Target, a thioredoxin domain-containing protein from Andropogoneae: MGCCGSSAVDDEEHLDYSSGRVTIIPDLKCWEQKLEEANELGQTVVVKFSATWCGPCRNAAPLYAELSLKHSDLVFFSIDVDELPELVTQFDVRATPTFIFMRDMKEIDKLVGGNQEELQKKFDPYCQ

Starting design, a 90-residue minibinder: PETLDDLIYELFKNEDLLKFLKEFFKKYRKLKKNPTFEDLYDRLKKHGLAHFFEKFLEEAEKNNEEKYKRRFMMRIYFKVMEELEKLKKQ

Backbone model:
């Protein structure tokens, strides 16, 4: 059985990733399992720290979902800061949204804020 | 206040409380720890600032208290971090 999935529906309070391959991480157990699975396959993971009360987080969600389809070699997670404060501390997240790029269980890059042009640049071949 | 955001807005208008919150979260960030509302409230009592939170506590009791407090702590954390970042850019 998979440990997590996108099954909750709350139209005005949650982030809309419905058009993509974003995995919503609901708890630490799922975080550890999904991160380990990605590491076993040698995949780079993108983690979006978000909140339902954060306008820029909602504005960035469609692009994040689009990127998840476009970059099928990467794994895309979403973390609600209200549900996983332990990870906010672990990654020293100080603003929402914050995007953490991970490889081999380690943070390799960080993007702070919801600027969509800066987010797209992280996936350009010449900038990675 | 109608929402948690309204309550937080009113709290952040007080300069003494804002200064206290900045110091509180700077401490916990250095310690790599997630403070609870109770951690904050105990410190507020020691500094004579707890009365600002009486209405918050009443609202928390009317709602899912644990979830309400957790969401509040995250909201004020990020608000404080935003304020601290503005000072660095000056």
């Amino acid at each position: 059985m998979g440990c997590c999935g996108s099954s909750a529906v709350d139209d005005e309070e949650h982030l809309d990733y419905s058009s993509g391959r974003v995995t919503i991480i609901p708890d630490l157990k799922c975080w550890e399992q999904k991160l380990e699975e990605a590491n076993e396959l040698g995949q780079t993971v993108v983690v979006k720290f978000s909140a339902t009360w954060c306008g820029p987080c909602r504005n960035a969600a469609p692009l994040y979902a689009e990127l998840s389809l476009k970059h099928s070699d990467l794994v895309f997670f979403s973390i609600d800061v209200d549900e996983l404060p332990e990870l906010v501390t672990q990654f020293d997240v100080r603003a929402t949204p914050t995007f953490i790029f991970m490889r081999d269980m380690k943070e390799i890059d960080k993007l702070v804020g919801g600027n969509q042009e800066e987010l797209q640049k992280k996936f350009d071949p010449y900038c990675q | 206040p109608e929402t948690l955001d309204d309550l937080i807005y009113e709290l952040f208008k007080n300069e003494d409380l804002l200064k206290f919150l900045k110091e509180f979260f700077k401490k916990y960030r250095k310690l790599k720890k997630n403070p609870t509302f109770e951690d904050l409230y105990d410190r507020l009592k020691k500094h004579g600032l707890a009365h600002f939170f009486e209405k918050f506590l009443e609202e928390a009791e009317k709602n899912n208290e644990e979830k309400y407090k957790r969401r509040f702590m995250m909201r004020i954390y990020f608000k404080v971090m935003e304020e601290l970042e503005k000072l660095k850019k000056q």

The site on the target comprises the loop residues T52, W53, V81, D82, E83 and D92 through T96, together with the helical residues E13, P85, E86, V88 and T89. The binder meets it mainly with helix 5, from R70 to M81, and also with R29 in helix 2 and N34 in a loop. Every structure and effect described here is computed, and none rests on a binding measurement.

Each trial adds mutations to the reference, the best design so far, which is initially the starting design.

## Trial 1: R71L and M81F

Both mutations lie in binder helix 5, where R71 hydrogen-bonds to target T52 and M81 rests against target R94. The pair is predicted to diminish binding sharply and is discarded. The variant has no reliable placement on the target, so its contacts cannot be described. Leucine cannot make arginine's hydrogen bond, which may matter, but the two mutations are not separated here.

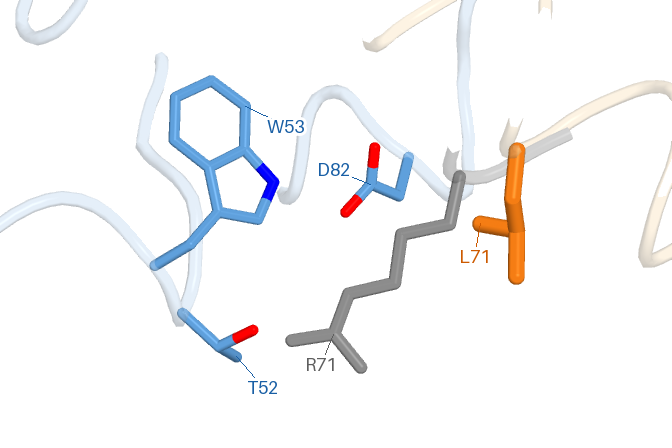
R71L with target T52, W53 and D82; in the close-ups, old side chains are gray, new ones orange and target residues blue. Throughout, dashed lines are the polar contacts of just the one model drawn; the text counts only contacts that most of the models share.

## Trial 2: N63H and R75M

The binder's loop residue N63 has no persistent contact with the target, while R75 in helix 5 lies against target W53. The variant is predicted to bind more tightly and becomes the reference. H63 makes no lasting contact either, M75 keeps the packing on W53, and the hydrogen bond from binder N34 to target T89 disappears. Methionine's flexible, nonpolar side chain plausibly suits the tryptophan ring, although the gain cannot be assigned to either mutation.

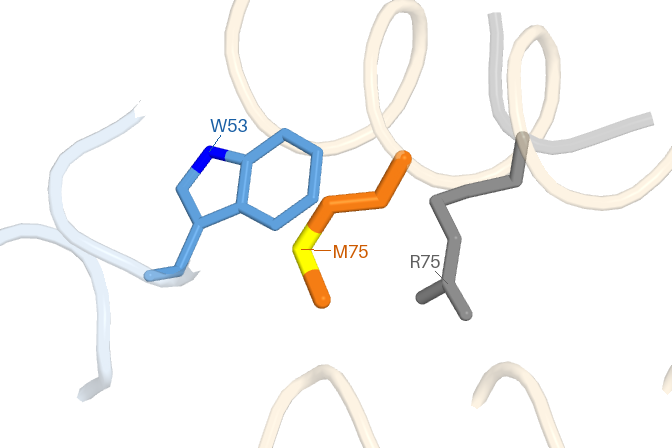
R75M beside target W53.

## Trial 3: N34A and M81F

In the reference, the binder's loop residue N34 touches target P85, and M81 lies along target R94. Replacing both is disfavored by the calculation, and the reference stands. A34 and F81 retain the same partners, so the contacts do not explain the decline. One possibility is that a rigid phenyl ring fits against the arginine less well than flexible methionine.

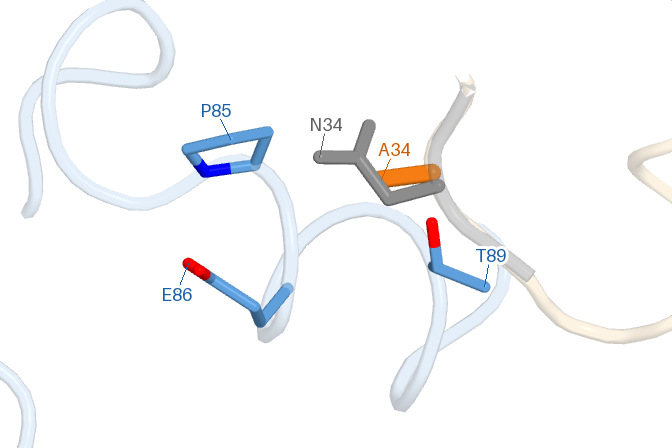
N34A with target P85, E86 and T89.

## Trial 4: Y77K and M81F

Y77, in binder helix 5, packs against target V88 and hydrogen-bonds to the backbone of V93, and M81 contacts R94. This variant is expected to be a much weaker binder and is not kept. K77 only grazes V88, T89 and V93, while F81 stays against R94.

New contacts form between binder M74 and target W53 and between binder F78 and target V88, along with a salt bridge from binder E85 to target R94. They apparently cannot compensate for a tyrosine that supplies both a broad ring and a well-placed hydroxyl, though M81F may share in the loss.

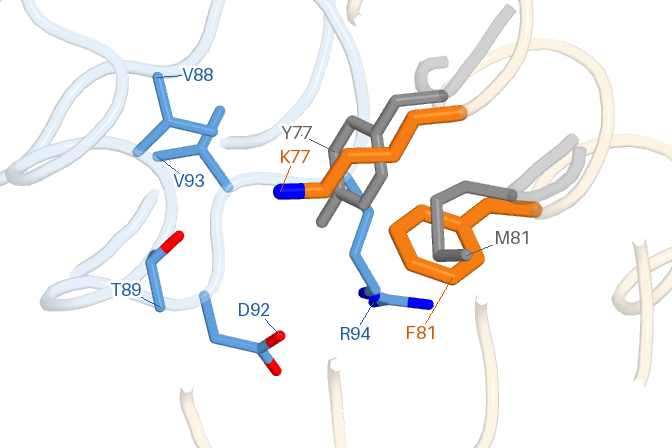
Y77K and M81F with target V88, T89, D92, V93 and R94.

## Trial 5: N34A and Y77K

These mutations replace the binder asparagine beside target P85 and the tyrosine that engages V88 and the V93 backbone. Together they are predicted to weaken binding, and neither is retained. A34 still touches P85, but K77 scarcely reaches V88 and V93, and the same three additional contacts appear as in trial 4. A decline without M81F supports the inference that lysine is a poor substitute for Y77.

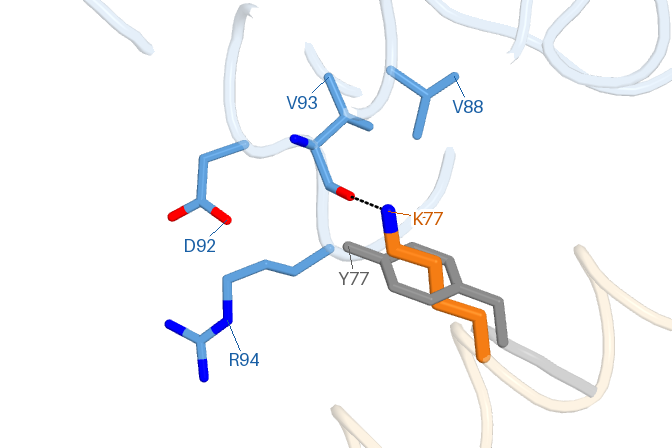
Y77K with target V88, D92, V93 and R94.

## Trial 6: F52L and M81F

Binder F52, in helix 4, has no regular partner on the target, whereas M81 packs against R94. The variant is predicted to bind more weakly and is set aside. L52 likewise makes no stable contact, and F81 remains on R94. M81F has now appeared in four disfavored variants, which suggests that methionine fits better, but it is always paired, and F52L could disturb the binder's own packing.

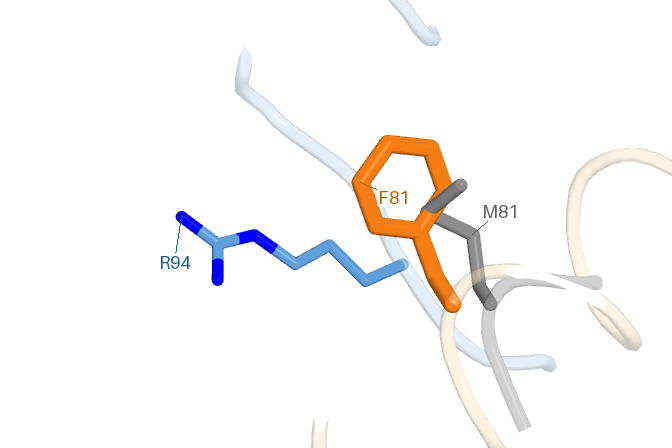
M81F beside target R94.

## Trial 7: R43E and M73V

Neither R43 in binder helix 3 nor M73 in helix 5 contacts the target consistently. Mutating the two is predicted to boost binding, and this variant becomes the reference, carrying N63H and R75M with it. E43 and V73 make no lasting contacts of their own, but the hydrogen bond from binder N34 to target T89 returns. The effect is presumably indirect, perhaps through the binder's charge balance or the packing of its helices.

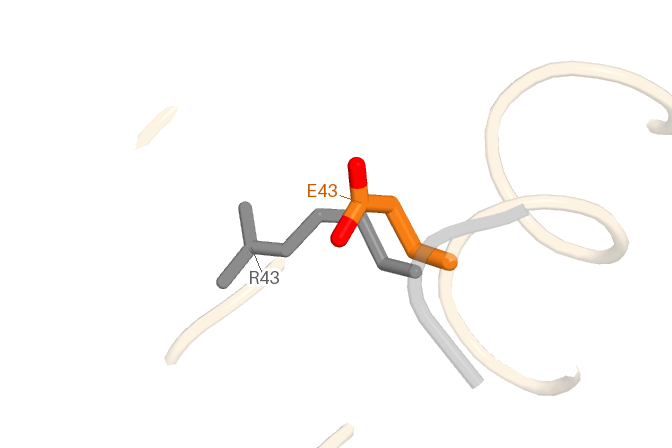
R43E, with no target residue near enough to be drawn.

## Trial 8: E2S and R71F

E2, in the loop at the binder's N terminus, has no stable target contact. R71 now packs against target W53 and D82 and forms a salt bridge with D82. The calculation strongly disfavors the variant, leaving the reference unchanged. As in trial 1, no dependable binding arrangement emerges. Phenylalanine offers a ring to W53 but no charge to D82, so this position probably needs arginine's polar end as well as its length.

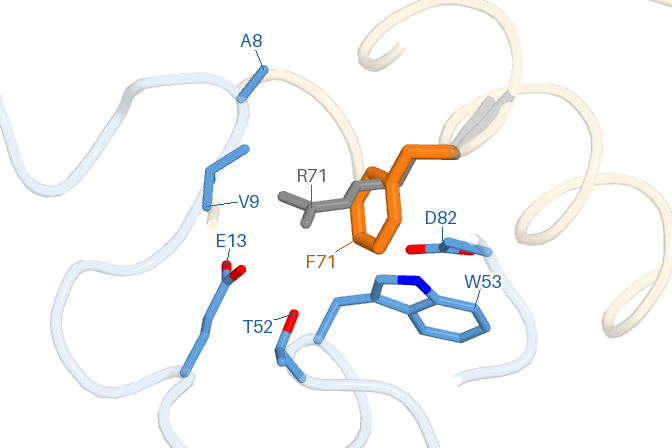
R71F, laid onto the reference pose, with target A8, V9, E13, T52, W53 and D82.

## Trial 9: R29F and Y68W

R29, in binder helix 2, forms a salt bridge with target D92 while lying close to the similarly charged R94. Y68, in helix 5, has no enduring contact. The pair is predicted to diminish binding and is dropped. F29 packs against D92 and R94, and W68 gains no steady partner. The salt bridge may be worth more than relief from the repulsion, although a cost from Y68W cannot be excluded.

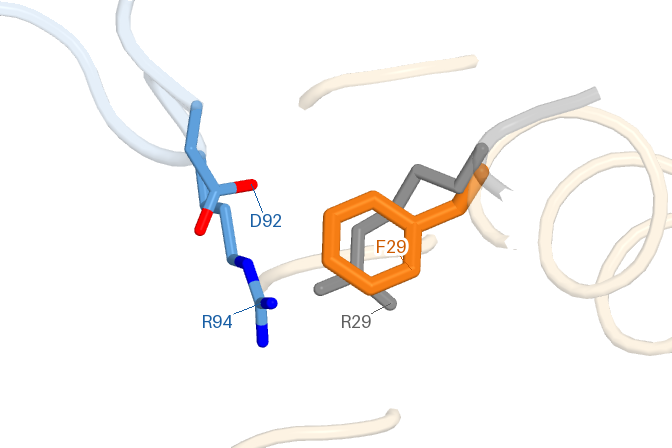
R29F with target D92 and R94.

## Trial 10: F78I and E85N

Binder F78 projects from helix 5 among target W53, V81, V93, R94, A95 and T96. E85, farther along the helix, has no persistent contact. The variant is predicted to bind far more weakly and is not adopted. Of phenylalanine's partners, I78 keeps only A95. N85 stays unengaged, and binder M74 gains a contact with target P85. Isoleucine is hydrophobic, but its shorter, branched side chain seems unable to fill the space the ring occupies.

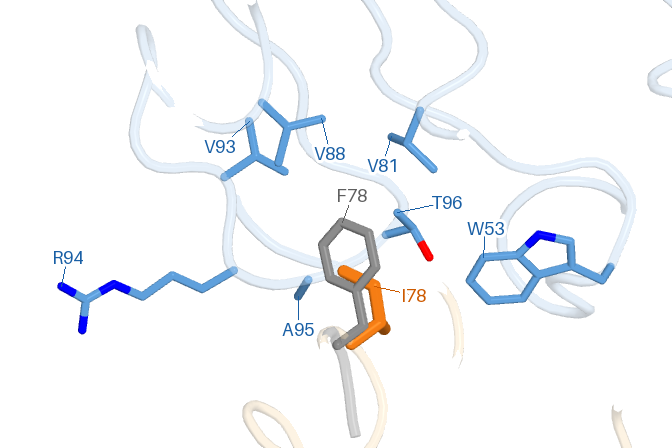
F78I with target W53, V81, V88 and V93 through T96.

## Trial 11: L4M and Y77R

L4, in binder helix 1, makes no regular target contact, while Y77 lies on target V88 and bonds to the V93 backbone. The result is expected to be a weaker binder, so the reference is retained. M4 remains out of steady contact, and R77 hydrogen-bonds to target T89, which loses its bond to binder N34.

Binder M74 and F78 pick up target P85 and V88, respectively, and binder E85 pairs with R94. As with lysine, a long, charged side chain at position 77 appears to rearrange the interface without replacing what tyrosine provides.

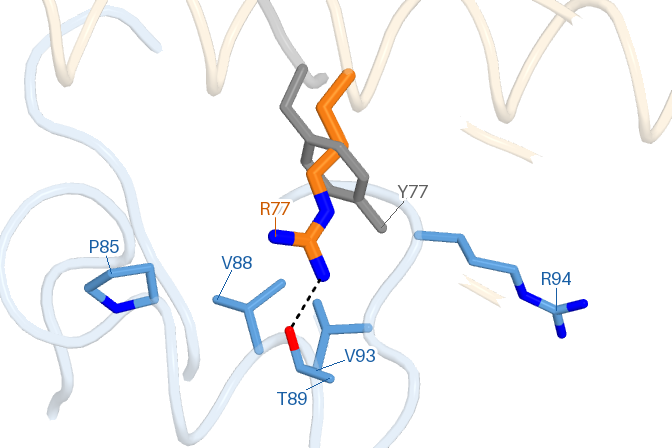
Y77R with target P85, V88, T89, V93 and R94.

## Trial 12: R71V and F78Y

Both mutations fall in binder helix 5, where R71 engages target W53 and D82, and F78 sits among W53, V81 and V93 through T96. The combination is predicted to weaken binding greatly and is discarded. The model cannot position the variant with confidence. Valine lacks arginine's charge and reach, while tyrosine adds a hydroxyl to a closely surrounded ring, and either change could be responsible.

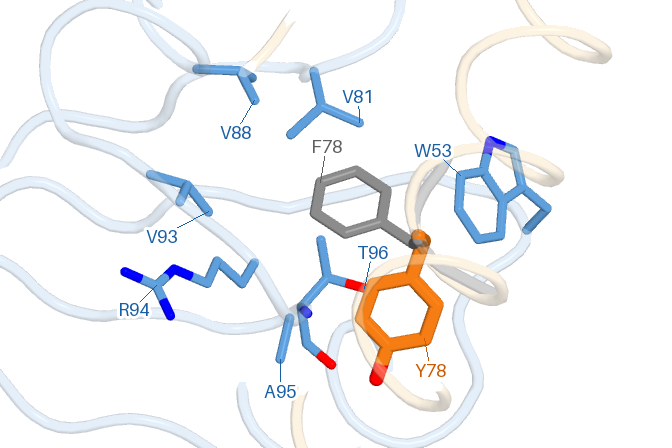
F78Y, laid onto the reference pose, with target W53, V81, V88 and V93 through T96.

## Trial 13: K32R and E85A

The binder's loop residue K32 only brushes target T89, and E85 in helix 5 has no lasting partner. Predicted binding is essentially unchanged, and the reference stays. R32 lightly touches T89 and Q90, while A85 makes no stable contact. Both positions seem peripheral, and the tolerance of E85A points to F78I as the likelier cause of the loss in trial 10.

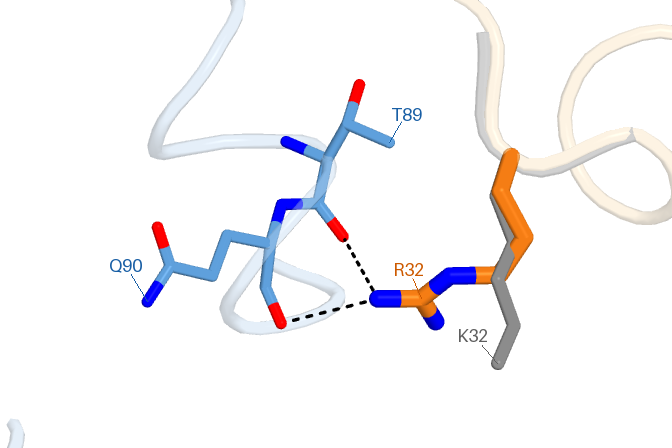
K32R with target T89 and Q90.

## Trial 14: Y68I and F78Y

In binder helix 5, Y68 has no consistent target contact, whereas F78 packs against W53, V81 and V93 through T96. The variant is strongly disfavored by the calculation and is not carried forward. It has no trustworthy binding geometry, even with R71 intact. Although Y68I may contribute, the parallel with trial 12 suggests that the space around F78 has no room, or no polar partner, for an extra hydroxyl.

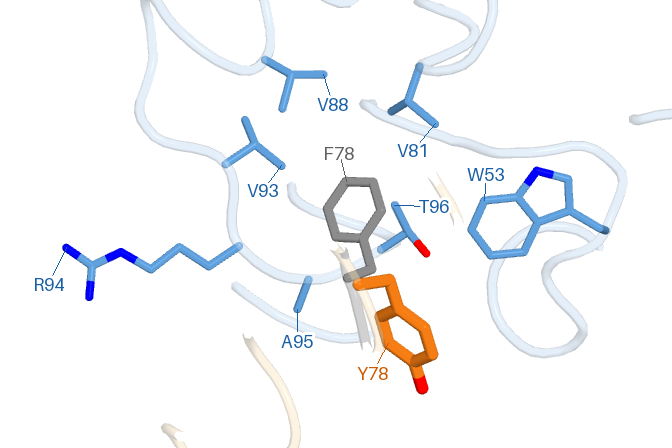
F78Y on the reference pose, surrounded by target W53, V81, V88 and V93 through T96.

## Trial 15: E2Q and M75K

The binder's N-terminal loop residue E2 has no steady partner, and M75 in helix 5 rests on target W53. The variant is predicted to bind about as tightly as the reference, which remains in place. Q2 is also unengaged, and K75 preserves the packing on W53. Arginine, methionine and lysine all reach this ring, so a long side chain may matter more than its charge, and removing a charge is unlikely by itself to explain trial 2.

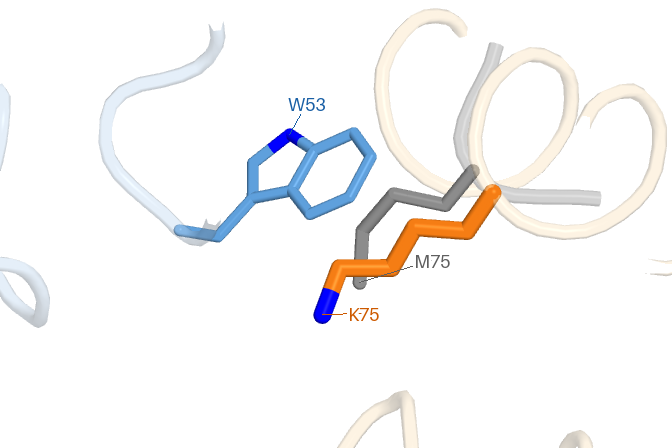
M75K beside target W53.

## Trial 16: N34A and Y68Q

The binder's loop residue N34 packs against target P85 and hydrogen-bonds to T89, while Y68 in helix 5 has no persistent contact. The pair is predicted to strengthen binding, and the variant becomes the reference. A34 keeps the P85 contact without the hydrogen bond, and Q68 makes no lasting contact, so these contacts do not account for the gain. The T89 bond appears dispensable, and the declines in trials 3 and 5 more probably stem from M81F and Y77K than from N34A.

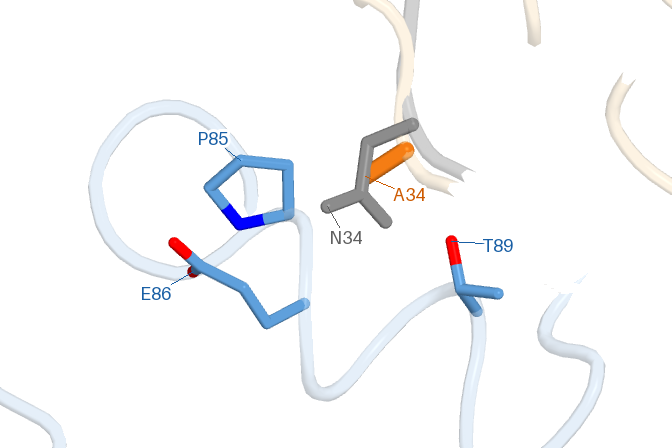
N34A with target P85, E86 and T89.

## Final design and what the target favors

The best design is that of trial 16, which carries N34A, R43E, N63H, Y68Q, M73V and R75M. It has a confidently modelled interface and is expected to be a much stronger binder than the starting design.

Final sequence: PETLDDLIYELFKNEDLLKFLKEFFKKYRKLKKAPTFEDLYDELKKHGLAHFFEKFLEEAEKHNEEKQKRRFVMMIYFKVMEELEKLKKQ

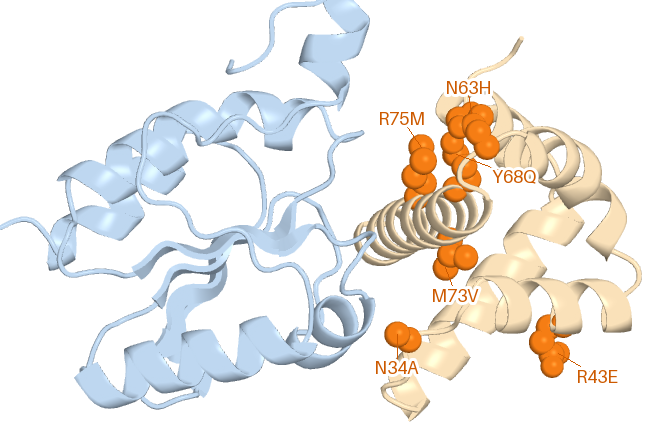
The final complex, with the target pale blue, the binder pale orange and side chains that differ from the start shown as orange spheres.

The predictions favor a helix that presents three particular side chains. Phenylalanine at binder position 78 fills the space among target W53, V81 and V93 through T96. Tyrosine at 77 covers V88 and hydrogen-bonds to the V93 backbone. Arginine at 71 packs against W53, hydrogen-bonds to T52 and forms a salt bridge with D82.

Around these, the calculation favors keeping arginine at binder position 29 for target D92, methionine at 81 against R94, and a long side chain such as methionine or lysine at 75 against W53. Alanine at 34 suffices for P85. Binder R70, which bonds to the D82 backbone and pairs with E83, and M74, which covers V81 and V88, complete the interface but are not varied. Binder R29 and K88 both lie near the positive R94, a possible source of repulsion.

Because mutations always come in pairs, individual assignments remain inferences. On that basis, the predictions argue against nonpolar residues at 71, lysine or arginine at 77, isoleucine or tyrosine at 78 and, less firmly, phenylalanine at 29 or 81. The favored variants leave the central side chains intact and alter only residues at the edge of the interface or outside it.